# Fitting a minibinder to the edge of a leucine-rich repeat protein

An exposed strand edge poses a double problem: a binder must match its backbone hydrogen bonds in register while covering the greasy side chains nearby and accommodating the charged ones. Here the edge belonged to a leucine-rich repeat domain-containing protein from Eubacteriales, and the binder was a 74-residue minibinder. Every structure and binding effect described here was computed, not measured.

Target sequence: MDLARERDDAYEKLYVELPEGFTTITANMFGDIQIKELYIPVSVTKIEEGAFGAQIYITNIRVSSINPKYRSQNGVLYNKKMTTLICYPMSKKGSTFVVPDTVRKTAPLSFRGNYYLEKVVLPKNLRKLGRGSFLKSAISEWRCDGGVKKYAKSAFNYIDAADGCIDNSILFYGKRSEGL

Starting binder: MYSFEKVVPKDDQETFVRTVLRYLLLHQKGGEEVRVRFTSSPSPDDDDKVTMRFETSSPVLFDIAYRKFILDED

Computed backbone of the complex, before any changes:
């Protein structure tokens, strides 16, 4: 699927570096302001849930290599140890993503809203997919590398803030290979 | 890069960043890549204030922001 709905002329092309001295990126930090790329400095030690939830054009989240709590890899936001995948930017391109083998869980809404990504390869030691991780995404296929069988089925099925989860239908809805 | 500084209350850093970004986006032409950087440092004369430094790659957006936030024009 092509996300041409967000025409290049309508894209915000703003690359923003946040100042040293901030300790927290709040959920309200940008309001409805849209950015394309964000740099997170060393001083930021907390990122509130939902901080990127309205960032429909963001392609890249970078973090200072010496930040003590967070790390980025190829524009994707993780905690420092890369045991939690926190945010896969909504406008990050690529049809297939291999989640690093160190990742044990995804944050809530971590892949939400990305229409480029169609396939996710999950690591075999994944313990938890956060609620709504794939909500409103184009993901239609995922694979469990190595046969890990205890993915948190409820993570596909629940968005606590909006609606109750429909376990199997949310899973099938996130899989778009049928009928396309 | 083009830059200016402005002293703001320490609690207003987030608001300053948001306000500048919103103002720039109202004047940005589509398709242009613009980098902006905010840094802050303690104000030597007031523990409750910080010096915010704004930097941008766009001379046009710099001039617009400078007029608004330093010269207080509208």
């Amino acid at each position: 699927m092509d996300l041409a709905r967000e025409r290049d002329d309508a894209y915000e092309k703003l690359y923003v570096e946040l100042p040293e001295g901030f300790t927290t990126i709040t959920a309200n930090m940008f309001g409805d302001i849209q950015i394309k790329e964000l740099y997170i400095p060393v001083s930021v030690t907390k990122i509130e849930e939902g901080a990127f939830g309205a960032q429909i054009y963001i392609t890249n989240i970078r973090v200072s290599s010496i930040n003590p709590k967070y790390r980025s890899q190829n524009g994707v936001l993780y905690n420092k140890k890369m045991t939690t995948l926190i945010c896969y930017p909504m406008s990050k391109k690529g049809s297939t993503f291999v989640v690093p083998d160190t990742v044990r869980k995804t944050a809530p809404l971590s892949f939400r809203g990305n229409y480029y990504l169609e396939k996710v390869v999950l690591p075999k030691n994944l313990r938890k997919l956060g609620r709504g991780s794939f909500l409103k995404s184009a993901i239609s296929e995922w694979r469990c590398d190595g046969g890990v069988k205890k993915y948190a089925k409820s993570a596909f099925n629940y968005i606590d803030a909006a609606d109750g989860c429909i376990d199997n239908s949310i899973l099938f809805y996130g899989k778009r290979s049928e009928g396309l | 890069m083009y830059s200016f500084e402005k002293v703001v209350p320490k609690d207003d850093q987030e608001t300053f960043v948001r306000t500048v970004l919103r103002y720039l986006l109202l004047h940005q032409k589509g398709g242009e890549e613009v980098r902006v950087r905010f840094t802050s440092s303690p104000s030597p004369d007031d523990d409750d204030k910080v010096t915010m430094r704004f930097e941008t790659s766009s001379p046009v957006l710099f001039d617009i922001a400078y007029r608004k936030f330093i010269l207080d024009e509208d």

In the starting model, the binder's second strand paired with target Lys13, Tyr15 and Glu17, while its first helix lay across target Pro19, Phe22, Phe30 and Ile33. Each candidate was built on the best design so far, the working design, and compared with it. Swaps always refer to binder residues.

## Glu14→Leu

Glu14, in the binder's first helix, rested against target Phe22. With leucine there, predicted affinity was lower, and the swap was dropped. The model could not place the candidate reliably, so no contacts explained why a greasy side chain beside an aromatic ring fared worse in this background.

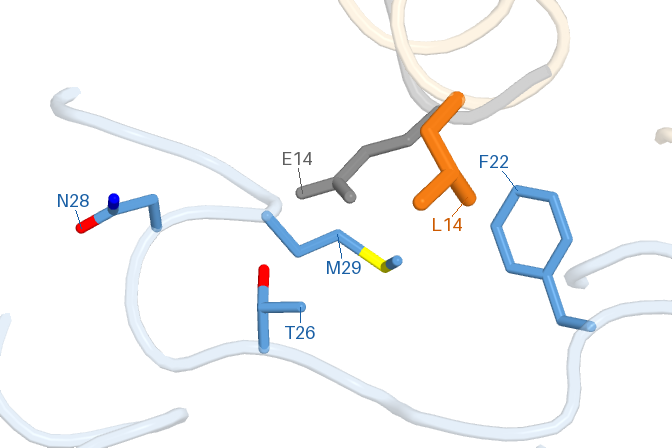
Glu14→Leu, laid onto the earlier pose near target Phe22, Thr26 and Met29, with the old side chain gray, the new one orange and target residues blue. Throughout, dashed lines are the polar contacts of just the one model drawn; the description keeps to bonds found in a majority of the models.

## Leu21→Ile + Gln28→Glu + Arg35→Ile

Binder Leu21 sat against target Phe30 and Ile33, loop residue Gln28 grazed target Glu12 and Leu14, and strand residue Arg35 lay on target Tyr15. The combination was predicted to be damaging and gave no dependable pose. Isoleucine's early branching may have suited the helix poorly, or the new glutamate may have repelled target Glu12.

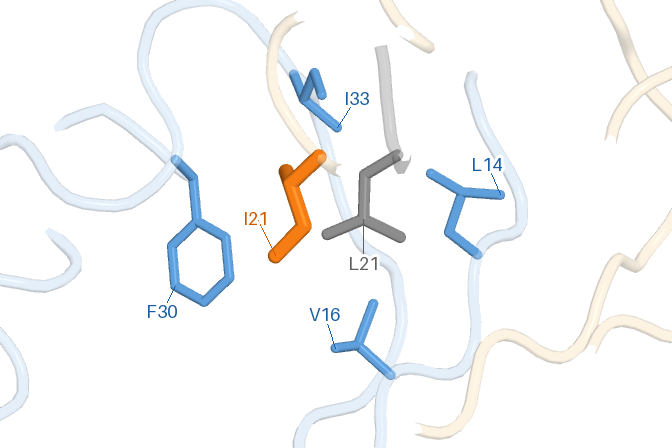
Leu21→Ile beside target Leu14, Val16, Phe30 and Ile33.

## Glu14→Lys + Gly30→Asp + Ile70→Val

This candidate reversed the charge next to target Phe22, replaced a loop glycine that brushed target Asp9, and trimmed a second-helix residue with no lasting target contact. It was less likely to bind, by the model, and its placement was uncertain. Putting one aspartate near another was a plausible liability, though untested alone.

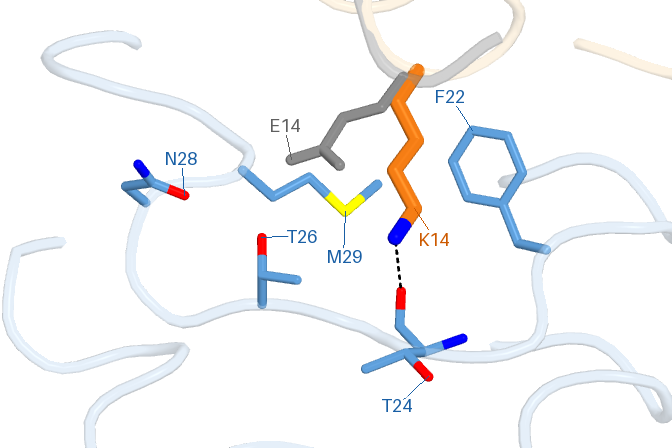
Glu14→Lys near target Phe22, Thr24, Thr26 and Met29.

## Val17→Trp + Leu25→Arg + Gly31→Met

In the first helix, Val17 touched target Pro19 and Phe22, and Leu25 touched target Ile33; loop residue Gly31 only skimmed target Lys13. Predicted affinity was far lower, with no trustworthy complex. All three side chains had grown, so crowding was a reasonable suspect, as was a charge arriving on a hydrophobic patch.

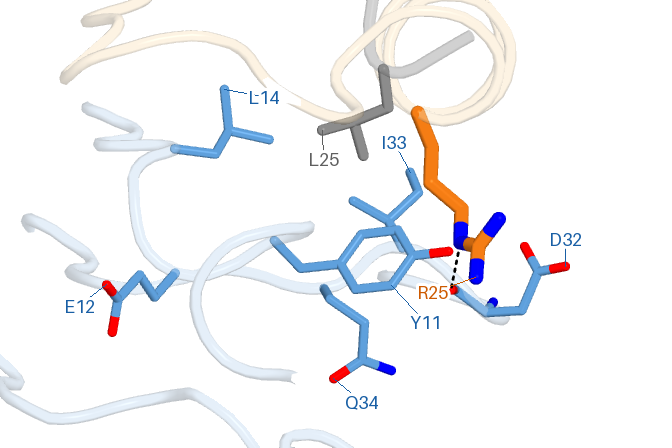
Leu25→Arg among target Tyr11, Leu14, Asp32 and Ile33.

## Val34→Ala + Val36→Thr + Phe38→Leu

These three binder residues supplied the backbone hydrogen bonds to the target strand, with Val34 also touching target Leu14 and Phe38 touching target Pro19. The swaps were predicted to be damaging, and the docking was unresolved. Alternate residues of a strand point the same way, so together they probably weakened one continuous hydrophobic face.

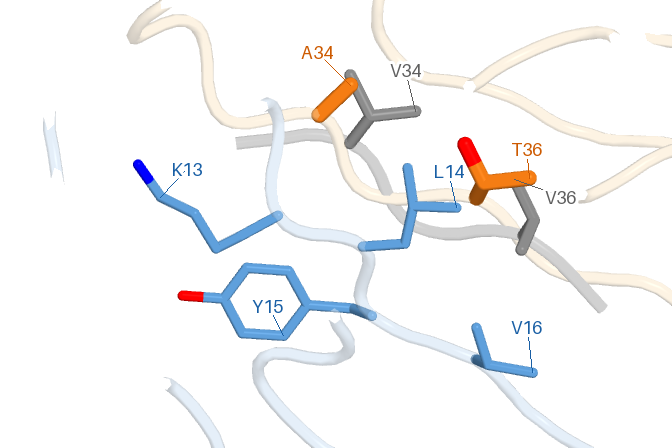
Val36→Thr and Val34→Ala opposite target Lys13, Leu14, Tyr15 and Val16.

## Glu32→Met + Arg37→Trp + Ser40→Asp

Loop residue Glu32 made only glancing contact with target Lys13. On the strand, Arg37 formed a salt bridge with target Glu17, and Ser40 hydrogen-bonded to the backbone of target Glu20. The model rated this candidate much less likely to bind and found no convincing pose. Removing a positive charge and adding a negative one along this acidic stretch may have been responsible.

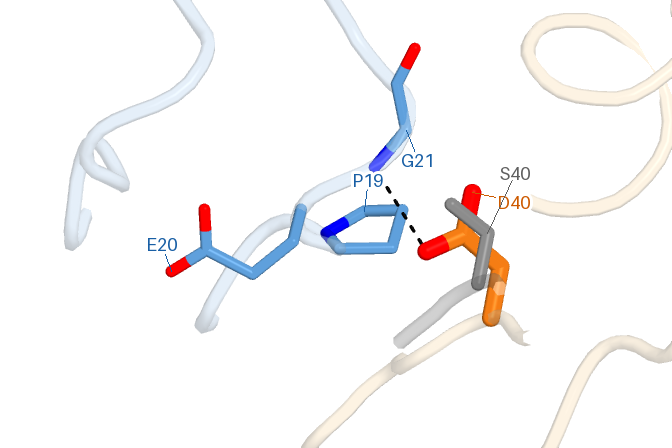
Ser40→Asp beside target Pro19, Glu20 and Gly21.

## Arg37→Asn

Here the arginine that lay along target Glu17 and paired with its charge was changed alone. Predicted affinity was lower, so the starting sequence remained the working design. No reliable pose emerged, but short, neutral asparagine presumably offered neither the reach nor the charge of arginine.

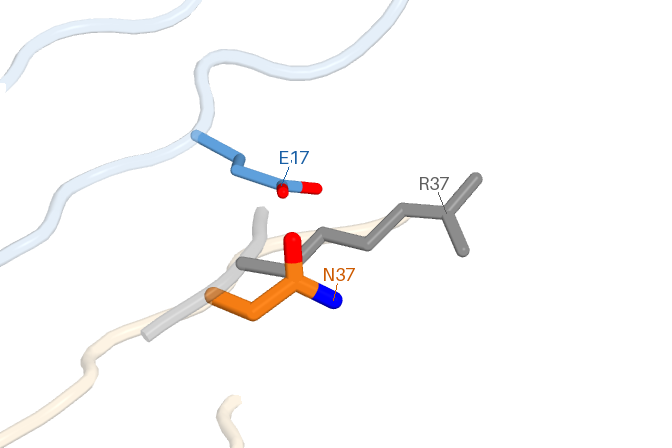
Arg37→Asn opposite target Glu17.

## Thr39→Ile

Thr39, on the binder's pairing strand, lay at the fringe of target Pro19. The swap was predicted to be advantageous and entered the working design. Isoleucine touched the proline just as lightly, so the contacts did not explain the gain. It may have helped to steady the strand.

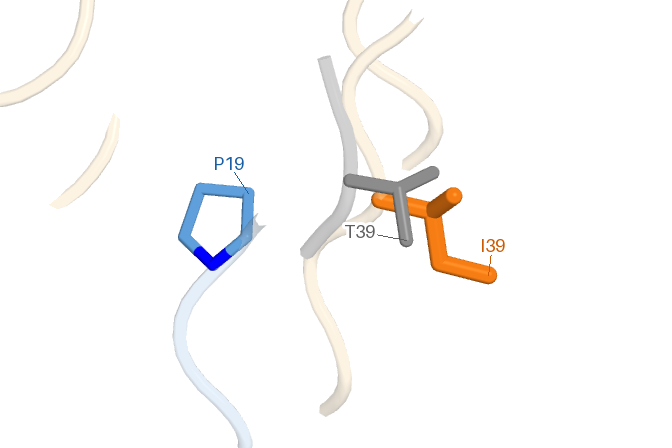
Thr39→Ile near target Pro19.

## Arg35→Tyr + Arg37→Lys + Ala65→Asp

Binder Arg35 lay on target Tyr15, Arg37 held its salt bridge to target Glu17, and Ala65, in the second helix, had no persistent target contact. This candidate was more likely to bind, by the model, and all three swaps were kept.

Tyr35 now met target Tyr15 as an aromatic partner, while Lys37 lay along target Glu17 without a salt bridge. That bridge was evidently dispensable here, although a long, positive side chain may still have mattered. Binder Arg18 gained contact with target Ile33, and Leu21 with target Leu14, while binder Glu33 lost polar contacts with target Tyr15 and Lys36. No single swap could be credited.

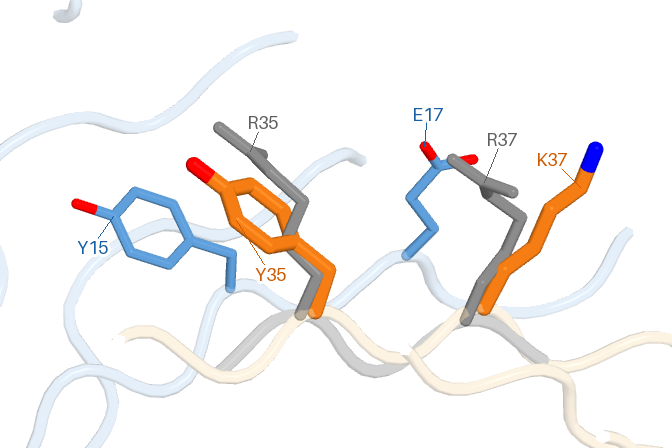
Arg35→Tyr and Arg37→Lys opposite target Tyr15 and Glu17.

## Arg18→Ala + Arg22→Lys + Gln28→Arg

From the first helix, Arg18 hydrogen-bonded to the backbone of target Asn28 and Met29 and leaned on target Met29, Phe30 and Ile33. Arg22 formed a salt bridge with target Asp32 and also touched target Ile33, while Gln28 brushed target Glu12 and Lys13. The set was predicted to be severely damaging and was discarded.

All three replacements made only faint contacts, and the hydrogen bonds and salt bridge disappeared. The two original arginines had probably anchored the helix, their polar tips gripping the target loop while their aliphatic stems covered its hydrophobic side chains.

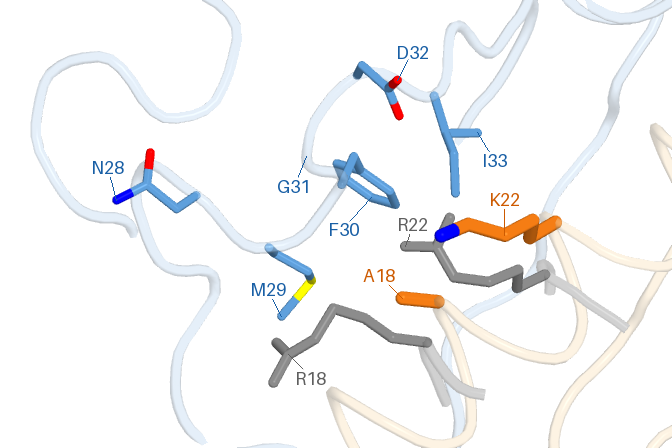
Arg18→Ala and Arg22→Lys beside the target loop from Asn28 to Ile33.

## Glu14→Leu + Ser40→Val + Asp72→Ser

In the working design, binder Glu14 now hydrogen-bonded to target Thr26 and touched both it and target Met29. Ser40 rested on target Pro19, and Asp72, in the second helix, made no stable contact. Predicted affinity was higher, and this candidate became the working design.

Leu14 kept the contact with target Met29 and Val40 that with target Pro19, both now hydrophobic pairings, although binder Arg18 lost some packing. The same leucine had been unfavorable alone in the starting sequence. Either the altered background suited it or its companions outweighed its cost.

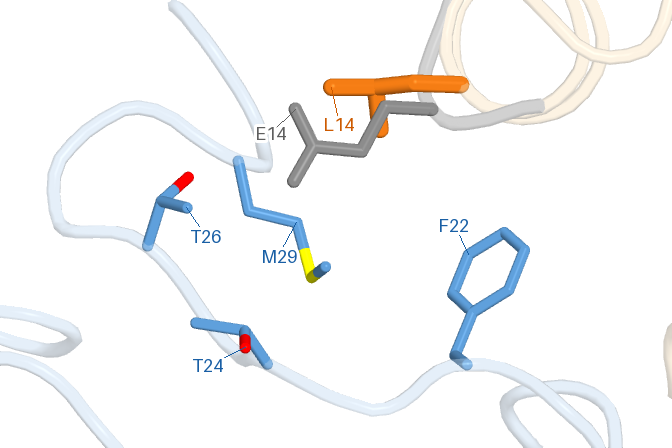
Glu14→Leu near target Phe22, Thr24, Thr26 and Met29.

## Gly30→Thr + Val34→Tyr + Phe38→Tyr

Binder Gly30 lightly touched target Glu12. Besides pairing with the target backbone, Val34 sat against target Leu14, and Phe38 against target Val16 and Pro19. Predicted affinity was much lower, the model no longer settled on a pose, and the swaps were dropped. Extra bulk and hydroxyl groups may have spoiled the strand's hydrophobic face, or the loop may have needed glycine's flexibility.

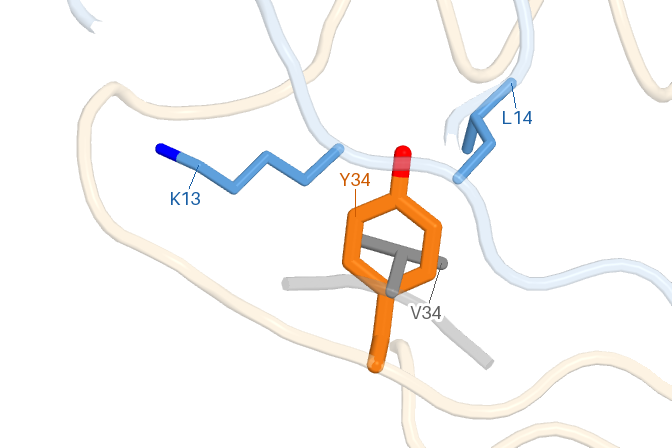
Val34→Tyr, laid onto the earlier pose beside target Lys13 and Leu14.

## Gln28→Ser + Val40→Ile + Phe54→Val

Binder Gln28 by now touched target Glu12 and hydrogen-bonded to the backbone of target Lys13. Val40 lay on target Pro19, while Phe54, in the third strand, had no consistent target contact. The trio was predicted to be advantageous and was carried forward.

Ser28 bonded to target Lys13 through its own backbone, and Ile40 reached target Phe22 as well as Pro19. Binder Leu25 shifted from target Glu12 to Tyr11. Better hydrophobic coverage was a possible explanation, but the three contributions were not separated.

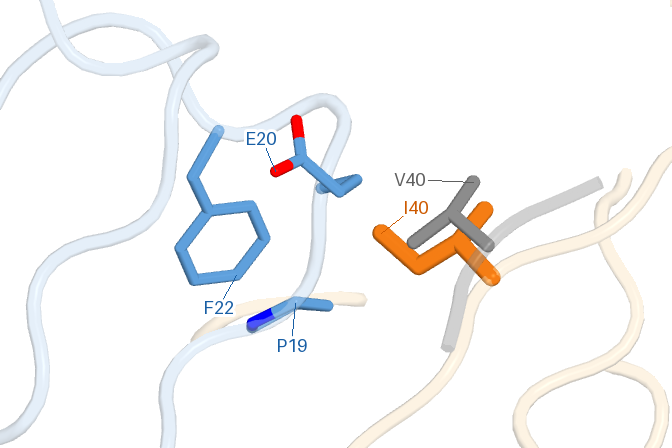
Val40→Ile beside target Pro19, Glu20 and Phe22.

## Leu25→Tyr + Tyr35→Phe + Lys37→His

Binder Leu25 nestled against target Tyr11, Lys13 and Leu14, with Tyr35 on target Tyr15 and Lys37 along target Glu17. The candidate was less likely to bind, by the model, and was set aside.

Both strand replacements kept their partners. Tyr25 traded target Lys13 for Ile33, which binder Arg18 ceased to cover. The larger ring may have unsettled the helix, and mostly neutral histidine would have complemented the glutamate less well than lysine.

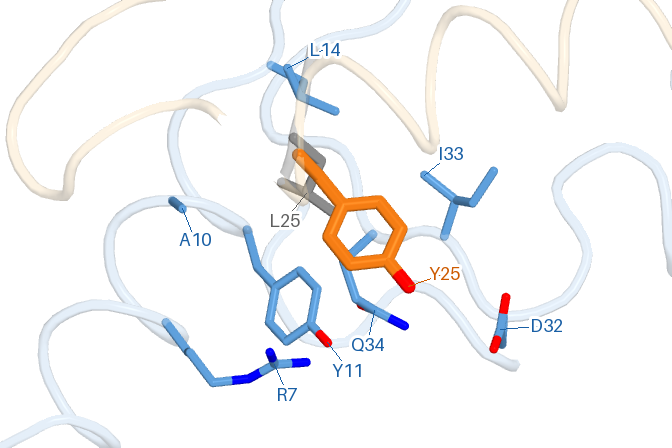
Leu25→Tyr among target Tyr11, Leu14, Asp32 and Ile33.

## Ile40→Val + Asp48→Gly + Ile64→Asp

Binder Ile40 spanned target Pro19 and Phe22, whereas Asp48 in a loop and Ile64 in the second helix had no regular target partners. The swaps were predicted to be tolerated, with about the same affinity, and the working design stayed as it was. Val40 retained only the proline contact, suggesting that reaching target Phe22 from here was not essential.

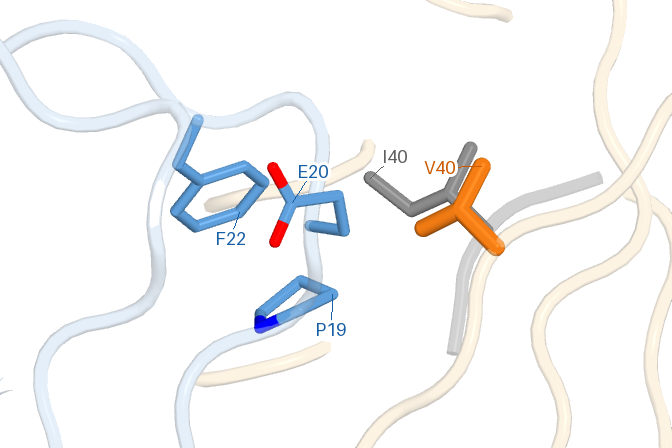
Ile40→Val beside target Pro19, Glu20 and Phe22.

## What this target wants from a binder

The best design carried Glu14→Leu + Gln28→Ser + Arg35→Tyr + Arg37→Lys + Thr39→Ile + Ser40→Ile + Phe54→Val + Ala65→Asp + Asp72→Ser. Its interface was modelled with confidence, and its predicted affinity was far higher than at the start.

Final binder: MYSFEKVVPKDDQLTFVRTVLRYLLLHSKGGEEVYVKFIISPSPDDDDKVTMRVETSSPVLFDIDYRKFILSED

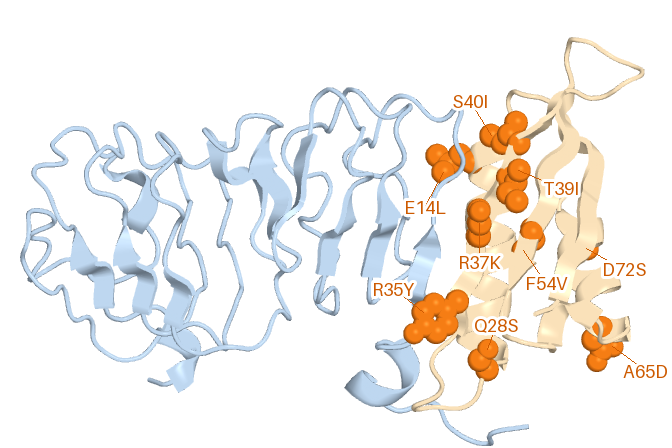
The final complex, with the target pale blue, the binder pale orange and side chains that differ from the start as orange spheres.

The predictions favored a binder strand paired with target Lys13, Tyr15 and Glu17, with Val34, Val36 and Phe38 forming a hydrophobic face toward target Leu14, Val16 and Pro19. On the opposite face, they favored tyrosine at binder position 35 and a long, positive residue at 37. Isoleucine suited position 39, and either valine or isoleucine served at 40.

In the binder's helix, they favored aliphatic Val17, Leu21 and Leu25 over the target's hydrophobic patch, with Arg18 and Arg22 gripping the target loop from Asn28 to Ile33. Leucine at binder position 14 appeared to depend on context.

Although most swaps were tested in groups, the predictions argued against losing those helix arginines, resizing the strand's hydrophobic residues, putting bulky side chains at binder positions 17 or 25, replacing the loop glycines, and adding negative charge beside the target's acidic residues.